The binder covers a largely helical surface of the large ribosomal subunit protein uL29 from a Patescibacteria bacterium, where exposed hydrophobic side chains lie among lysines and glutamates. All structures here are modeled, so every effect on binding should be read as a prediction rather than a measurement.

Target sequence: MKSKDKKALHEMTVADLNKKLAELELSFAKAQMEKRVGKLTDRRTGSKLADDIARVKTVIRMKEMEA

Starting nanobody (VHH): QVQLQESGGGLVQAGGSLRLSCAASGGISSIDAMAWFRQAPGKAREFAAGIGSPSGSTDYEDSVKGRFTISRDNAKNTMYLQMNSLKPEDTAVYYCAAARYFYSFSLRDADPDYYWGKGTQVTVSS

Numbering runs sequentially along each chain, not by an antibody scheme. Initially, binder A35, F37, R45, A97, Y114 and W116 gather around target M33 and V37, while binder E46 and D59 form salt bridges to target K39 and K30. CDR2 lies near target A22 and L26, and L107 of CDR3 reaches target F28, A50 and I53. Each mutant is compared with the parent sequence, the best binder up to that point.

## G52F+S57I+T58L

The CDR2 mutant G52F+S57I+T58L ranks worse than the starting sequence. Binder S57 originally rests against target A22, while G52 and T58 graze target L26. The mutant cannot be placed reliably, so crowding by the larger side chains is only a possible explanation.

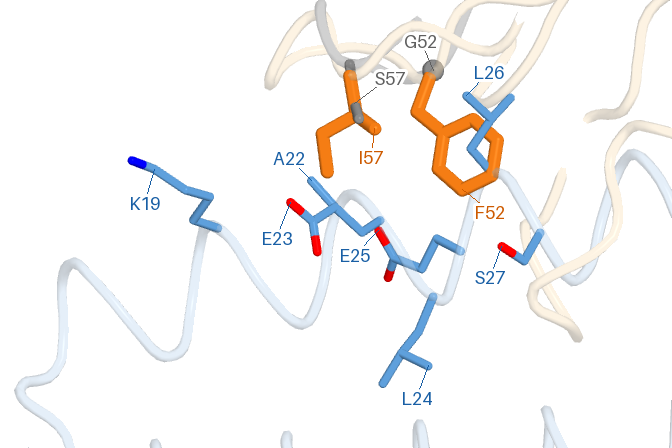
S57I and G52F are overlaid on the parent pose near target A22, E23 and L26, with old side chains gray, new ones orange and target residues blue. Only one of the repeated predictions is pictured each time, with dashes for its possible hydrogen bonds; some don't hold up in repeat predictions, and the text doesn't count them.

## A35Y

A35Y, in CDR1, is predicted to be advantageous and enters the parent sequence. Alanine contacts only target M33, whereas tyrosine also reaches L26, A29 and K30 and hydrogen-bonds to the backbone of L26 and K30. This broader coverage of the helix plausibly outweighs lost CDR3 contacts with target F28 and M33.

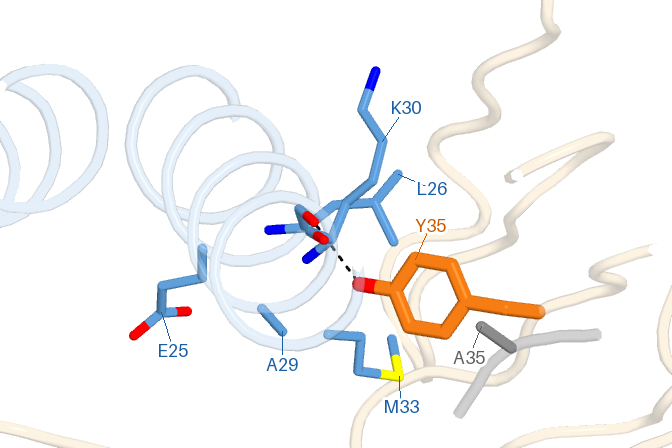
A35Y is shown with target L26, A29, K30 and M33.

## G50N+L107W

G50N+L107W scores far below the parent sequence. Beforehand, binder G50 in CDR2 skims target L26, and L107 sits against target A50, I53 and A54. Either site may lack room for a larger residue, but the mutant yields no dependable pose to confirm this.

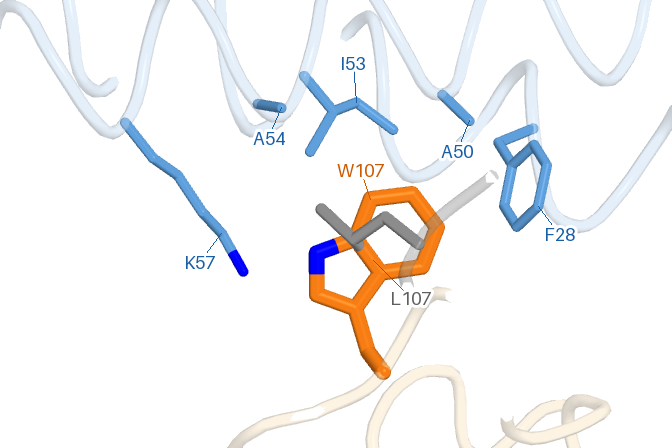
L107W is overlaid on the parent pose beside target F28, A50, I53 and A54.

## S57T+R100Q

S57T+R100Q is predicted to be tolerated, without a gain, and is not retained. Threonine's added methyl group may explain its firmer contact with target E23, while neither residue at CDR3 position 100 engages the target consistently. Elsewhere, binder L107 loses target A54 and binder P112 loses target A29.

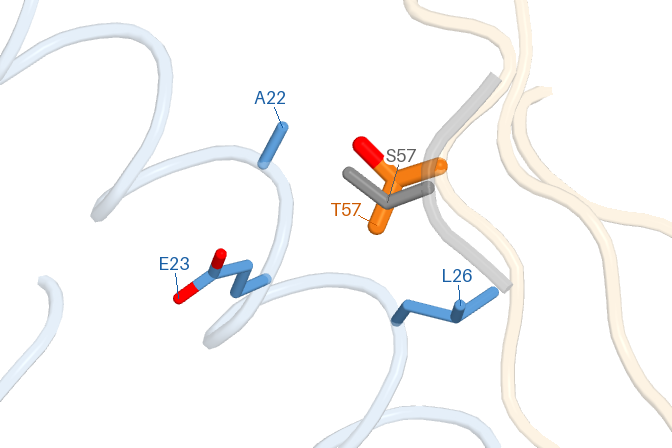
S57T is shown with target A22, E23 and L26.

## P54R+S57T

P54R+S57T ranks better, and both CDR2 mutations are carried forward. Binder T57 again meets target E23, which serine only brushes. Position 54 has no persistent target contact as proline or arginine, so the contacts at the mutated sites do not explain why this pair outperforms the previous one.

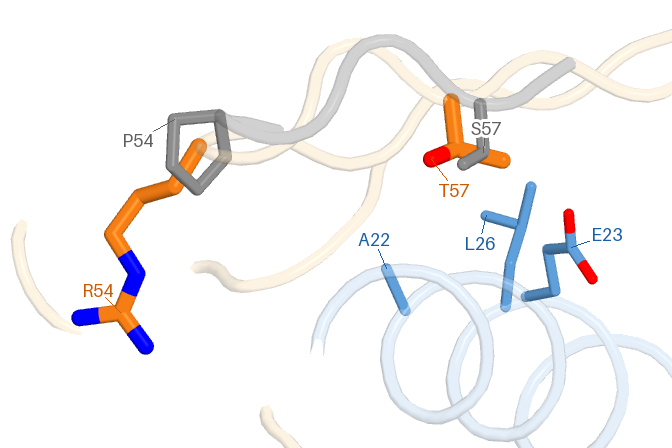
S57T and P54R are shown with target A22, E23 and L26.

## Y35A+T57Y+P112D

Y35A+T57Y+P112D is expected to enhance affinity and becomes the parent sequence. Reverting binder position 35 gives up the backbone hydrogen bonds and leaves only the contact with target M33, but Y57 spreads across target A22, E23 and L26. In CDR3, D112 abandons proline's contacts with target F28, A29 and Q32. Meanwhile binder F37, E46 and A97 gain contacts with target V37, K39 and M33, respectively. The binder may seat better overall, though no single mutation can be credited.

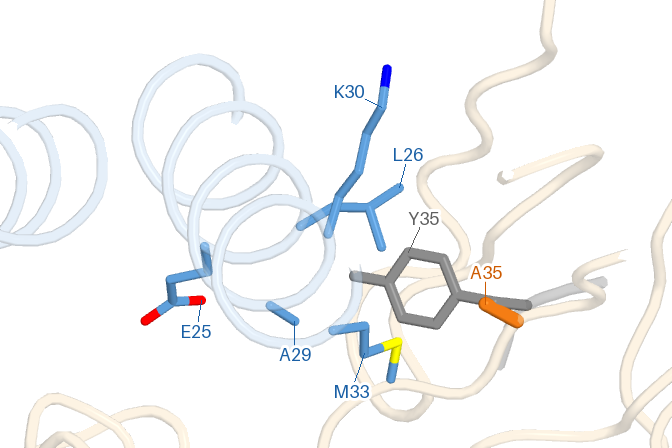
Y35A is shown with target L26, A29, K30 and M33.

## A98H

A98H, at the base of CDR3, is predicted to be severely damaging. Both side chains make only marginal contact with target M33, yet binder L107 loses target A50 and I53. The bulkier histidine may therefore act indirectly, by displacing the loop.

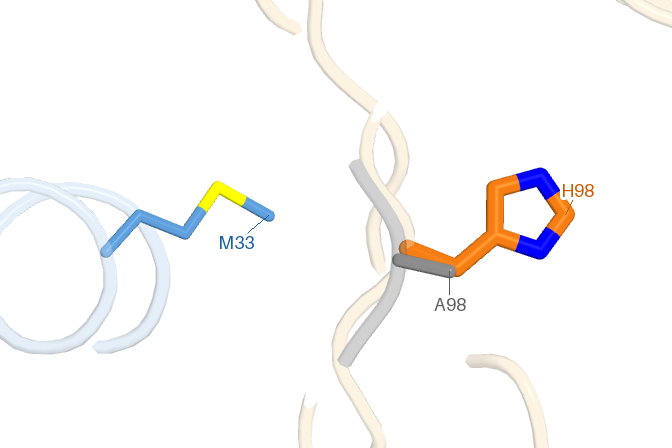
A98H is shown with target M33.

## A33P+T58I+D59F

A33P+T58I+D59F ranks far worse. In the parent sequence, binder A33 and T58 lie at the fringe of target L26, and D59 pairs with target K30. Phenylalanine cannot form that salt bridge, and proline could distort CDR1, but without a credible mutant pose both explanations remain conjecture.

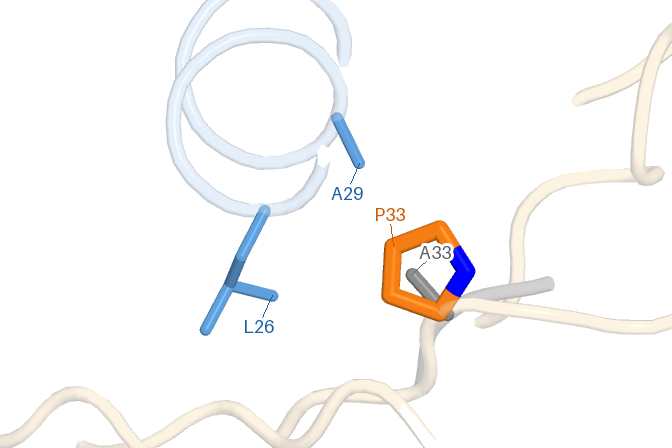
A33P is overlaid on the parent pose near target L26 and A29.

## I51V+Y57L+L107F

I51V+Y57L+L107F is expected to reduce affinity. Binder position 51 remains peripheral, while L57 keeps target A22 and E23 but loses L26. F107 does not retain leucine's contacts with target F28, A50 and I53. A new salt bridge from binder R54 to target E25 apparently fails to repay the lost hydrophobic packing.

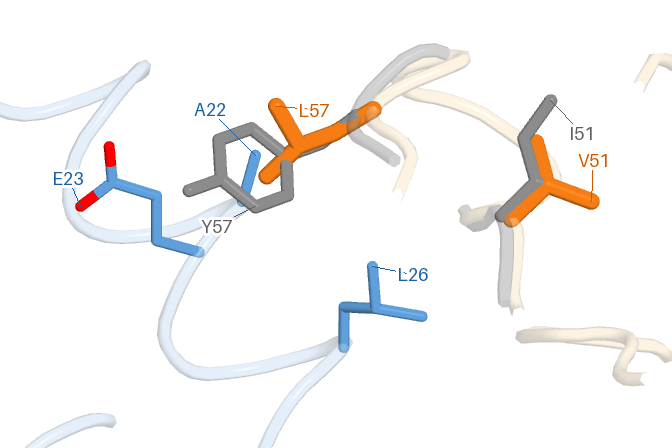
Y57L and I51V are shown with target A22, E23 and L26.

## Y57W+Y114F

Y57W+Y114F scores far below the parent sequence. Binder W57 still covers target A22, E23 and L26, and F114 in CDR3 still meets target Q32, M33 and R36. The hydrogen bond from binder D109 to target Q32 disappears, perhaps because removing the Y114 hydroxyl disturbs nearby polar groups, but the contacts hardly account for so large a drop.

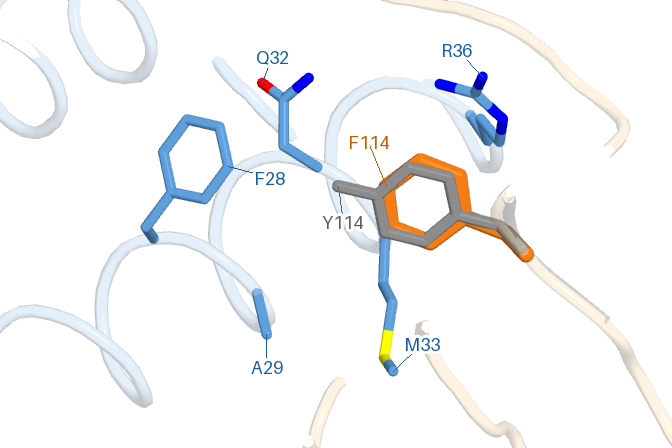
Y114F is shown with target Q32, M33 and R36.

## L107M+D111I

The CDR3 pair L107M+D111I is predicted to be strongly damaging. Methionine lets go of target F28, A50 and I53, and uncharged isoleucine removes the salt bridge to target R36. Binder D109 also loses its hydrogen bond to target Q32. The loop seems to forfeit hydrophobic and polar anchors together.

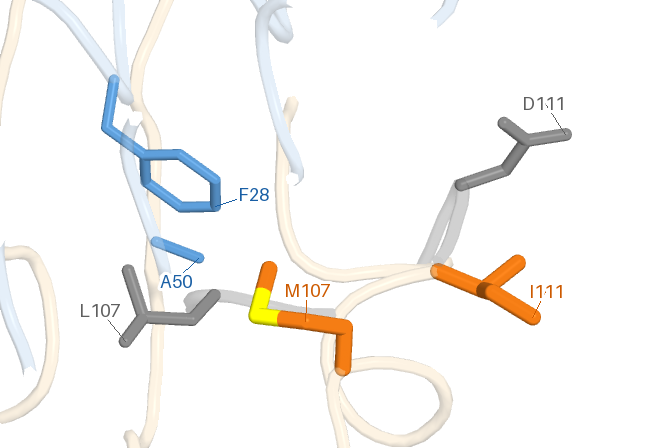
L107M and D111I are shown with target F28 and A50, with the parent overlaid on the mutant pose.

## A99S+Y103V

A99S+Y103V, also in CDR3, ranks level with the parent sequence and is not adopted. Serine, small like alanine, stays in light contact with target A29 and M33. Valine gives up tyrosine's glancing contacts with target E25 and K57, which probably contribute little.

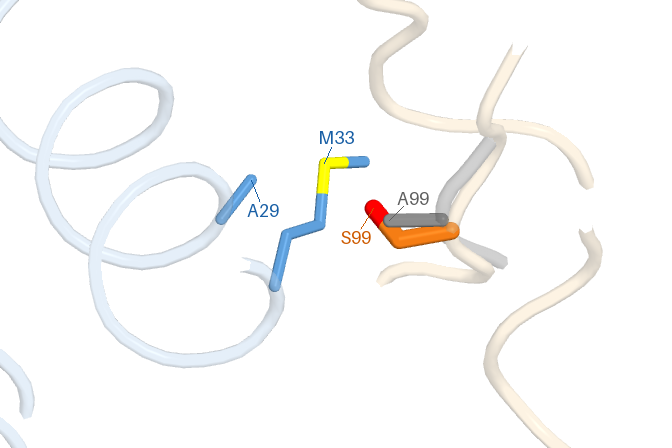
A99S is shown with target A29 and M33.

## R108K+A110D

R108K+A110D leaves predicted affinity about the same, and the parent sequence stands. Binder K108 drops arginine's faint contacts with target F28 and Q32. D110 stays near target R36 without alanine's backbone hydrogen bond. These CDR3 interactions may be dispensable, or offset by a new contact between binder S55 and target A22.

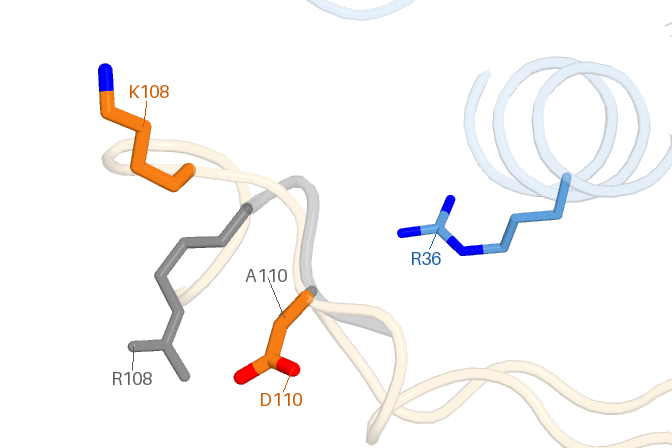
A110D and R108K are shown with target R36.

## A99L

A99L ranks worse. Leucine presses against target A29 and Q32, where alanine only approaches A29 and M33. Binder R108 gains a salt bridge to target D51, but binder R45 and F102 lose target V37 and E25, and D109 loses its hydrogen bond to target Q32. Since serine is accepted here, the extra bulk probably shifts the surrounding interface.

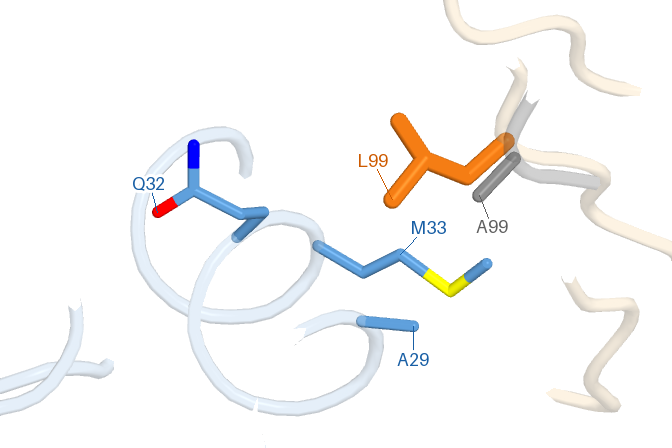
A99L is shown with target A29, Q32 and M33.

## S53L+R54G+Y57S

S53L+R54G+Y57S is expected to reduce affinity sharply. Binder positions 53 and 54 have no lasting target contact before or after, while S57 scarcely reaches the target A22, E23 and L26 surface that tyrosine covers. Binder L107 also leaves its hydrophobic patch, suggesting that changes in CDR2 can propagate across the interface.

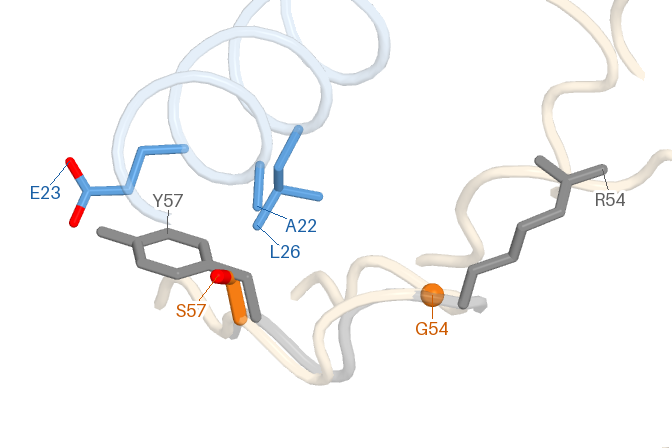
Y57S and R54G are shown with target A22, E23 and L26.

## G52E

G52E scores far below the parent sequence. Glycine lies just within reach of target L26, whereas glutamate forms a salt bridge to target K20 in a different binding pose. Together with the earlier mutant containing G52F, this suggests that the original pose has little room for a large side chain here.

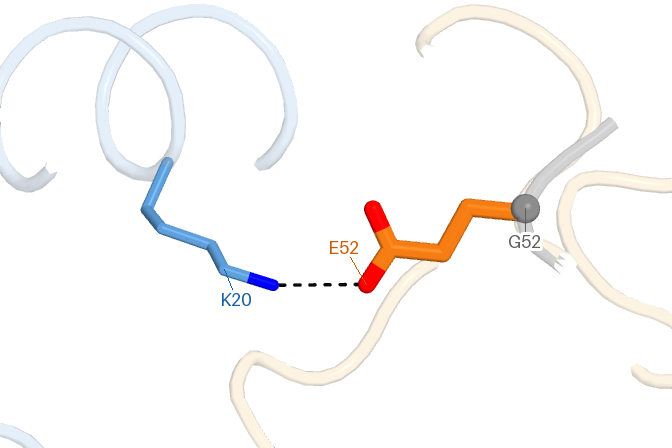
G52E is shown with target K20, with the parent overlaid on the mutant pose.

## Y103V

Y103V alone is predicted to be tolerated, with no advantage, and is not kept. The slight contacts with target E25 and K57 again vanish, supporting the inference that this CDR3 ring adds little to the interface.

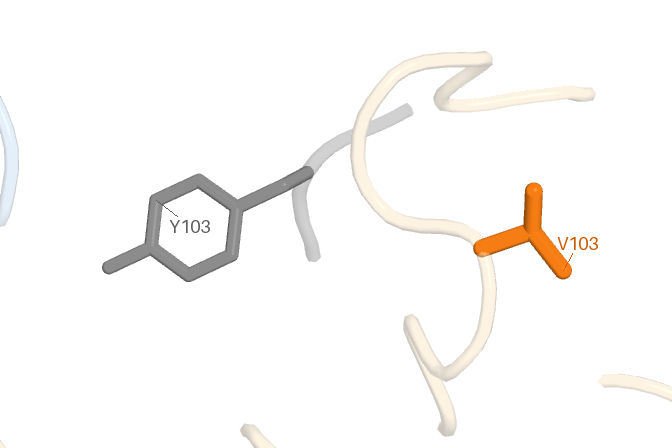
Y103V is shown with the parent overlaid on the mutant pose and no target residue close enough to draw.

## Y57W+L107V+D111E

Y57W+L107V+D111E ranks far worse. Binder W57 preserves tyrosine's contacts, but the shorter V107 loses target F28, A50 and I53. E111 keeps its charge yet loses the salt bridge to target R36, and binder D109 no longer hydrogen-bonds to target Q32. Side-chain length appears to matter in CDR3, although a cost from tryptophan cannot be excluded.

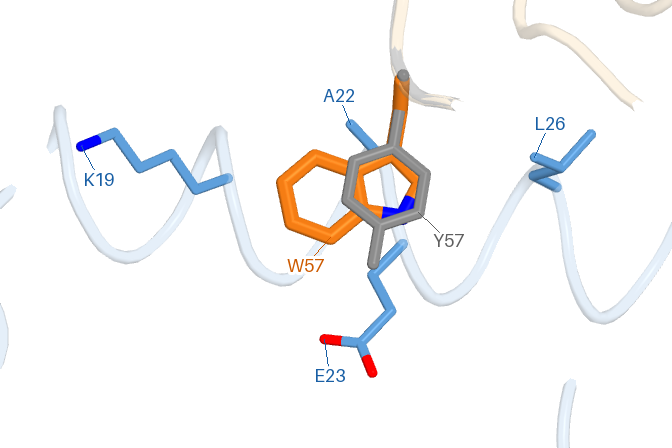
Y57W is shown with target K19, A22, E23 and L26.

## Y57M

Y57M scores on a par with the parent sequence, which is retained. Methionine covers target A22, E23 and L26 as tyrosine does, implying that this site needs reach and nonpolar surface more than an aromatic ring.

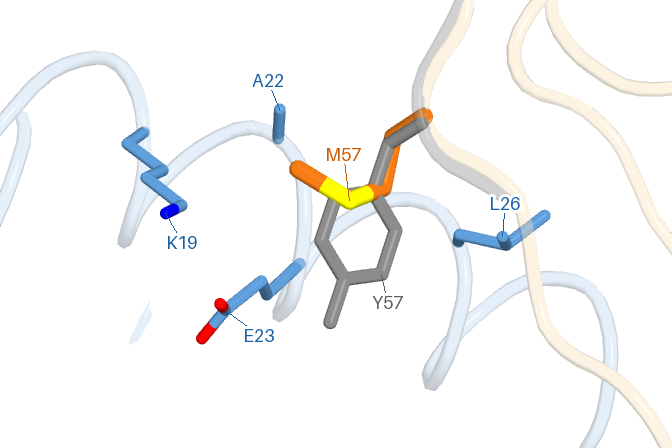
Y57M is shown with target K19, A22, E23 and L26.

## The resulting design

The best design arises from Y35A+T57Y+P112D and differs from the start by P54R+S57Y+P112D. It ranks far better than the starting nanobody, and its interface is predicted with moderate confidence.

Final sequence: QVQLQESGGGLVQAGGSLRLSCAASGGISSIDAMAWFRQAPGKAREFAAGIGSRSGYTDYEDSVKGRFTISRDNAKNTMYLQMNSLKPEDTAVYYCAAARYFYSFSLRDADDDYYWGKGTQVTVSS

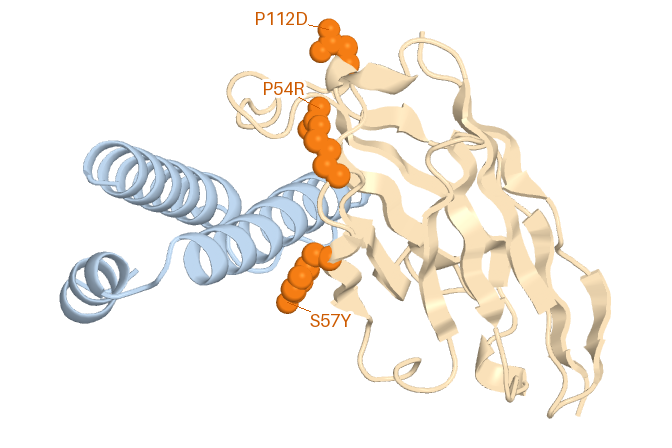
The final complex shows the target in pale blue and the binder in pale orange, with the P54R, S57Y and P112D side chains as orange spheres.

The predictions favor a binder that surrounds target M33 and V37 with nonpolar surface, supplied here chiefly by F37, Y114 and W116, and flanks it with acidic E46 and D59 facing target K39 and K30. Most of these residues are never varied, so their roles rest on modeled contacts. Binder position 57 is best served by tyrosine or methionine spanning target A22, E23 and L26. In CDR3, the favored arrangement places F102 on target E25 and A29, leucine at 107 against target F28, A50 and I53, and aspartates at 109 and 111 beside target R36, with D109 also reaching Q32 and K35.

The predictions also favor keeping binder positions 52, 98 and 99 small. Replacing L107 or D111 is best avoided, as is tryptophan at 57, although each is tested only alongside other mutations. An added contact or salt bridge appears to offer little when it disturbs the pose or loosens the CDR3 anchors.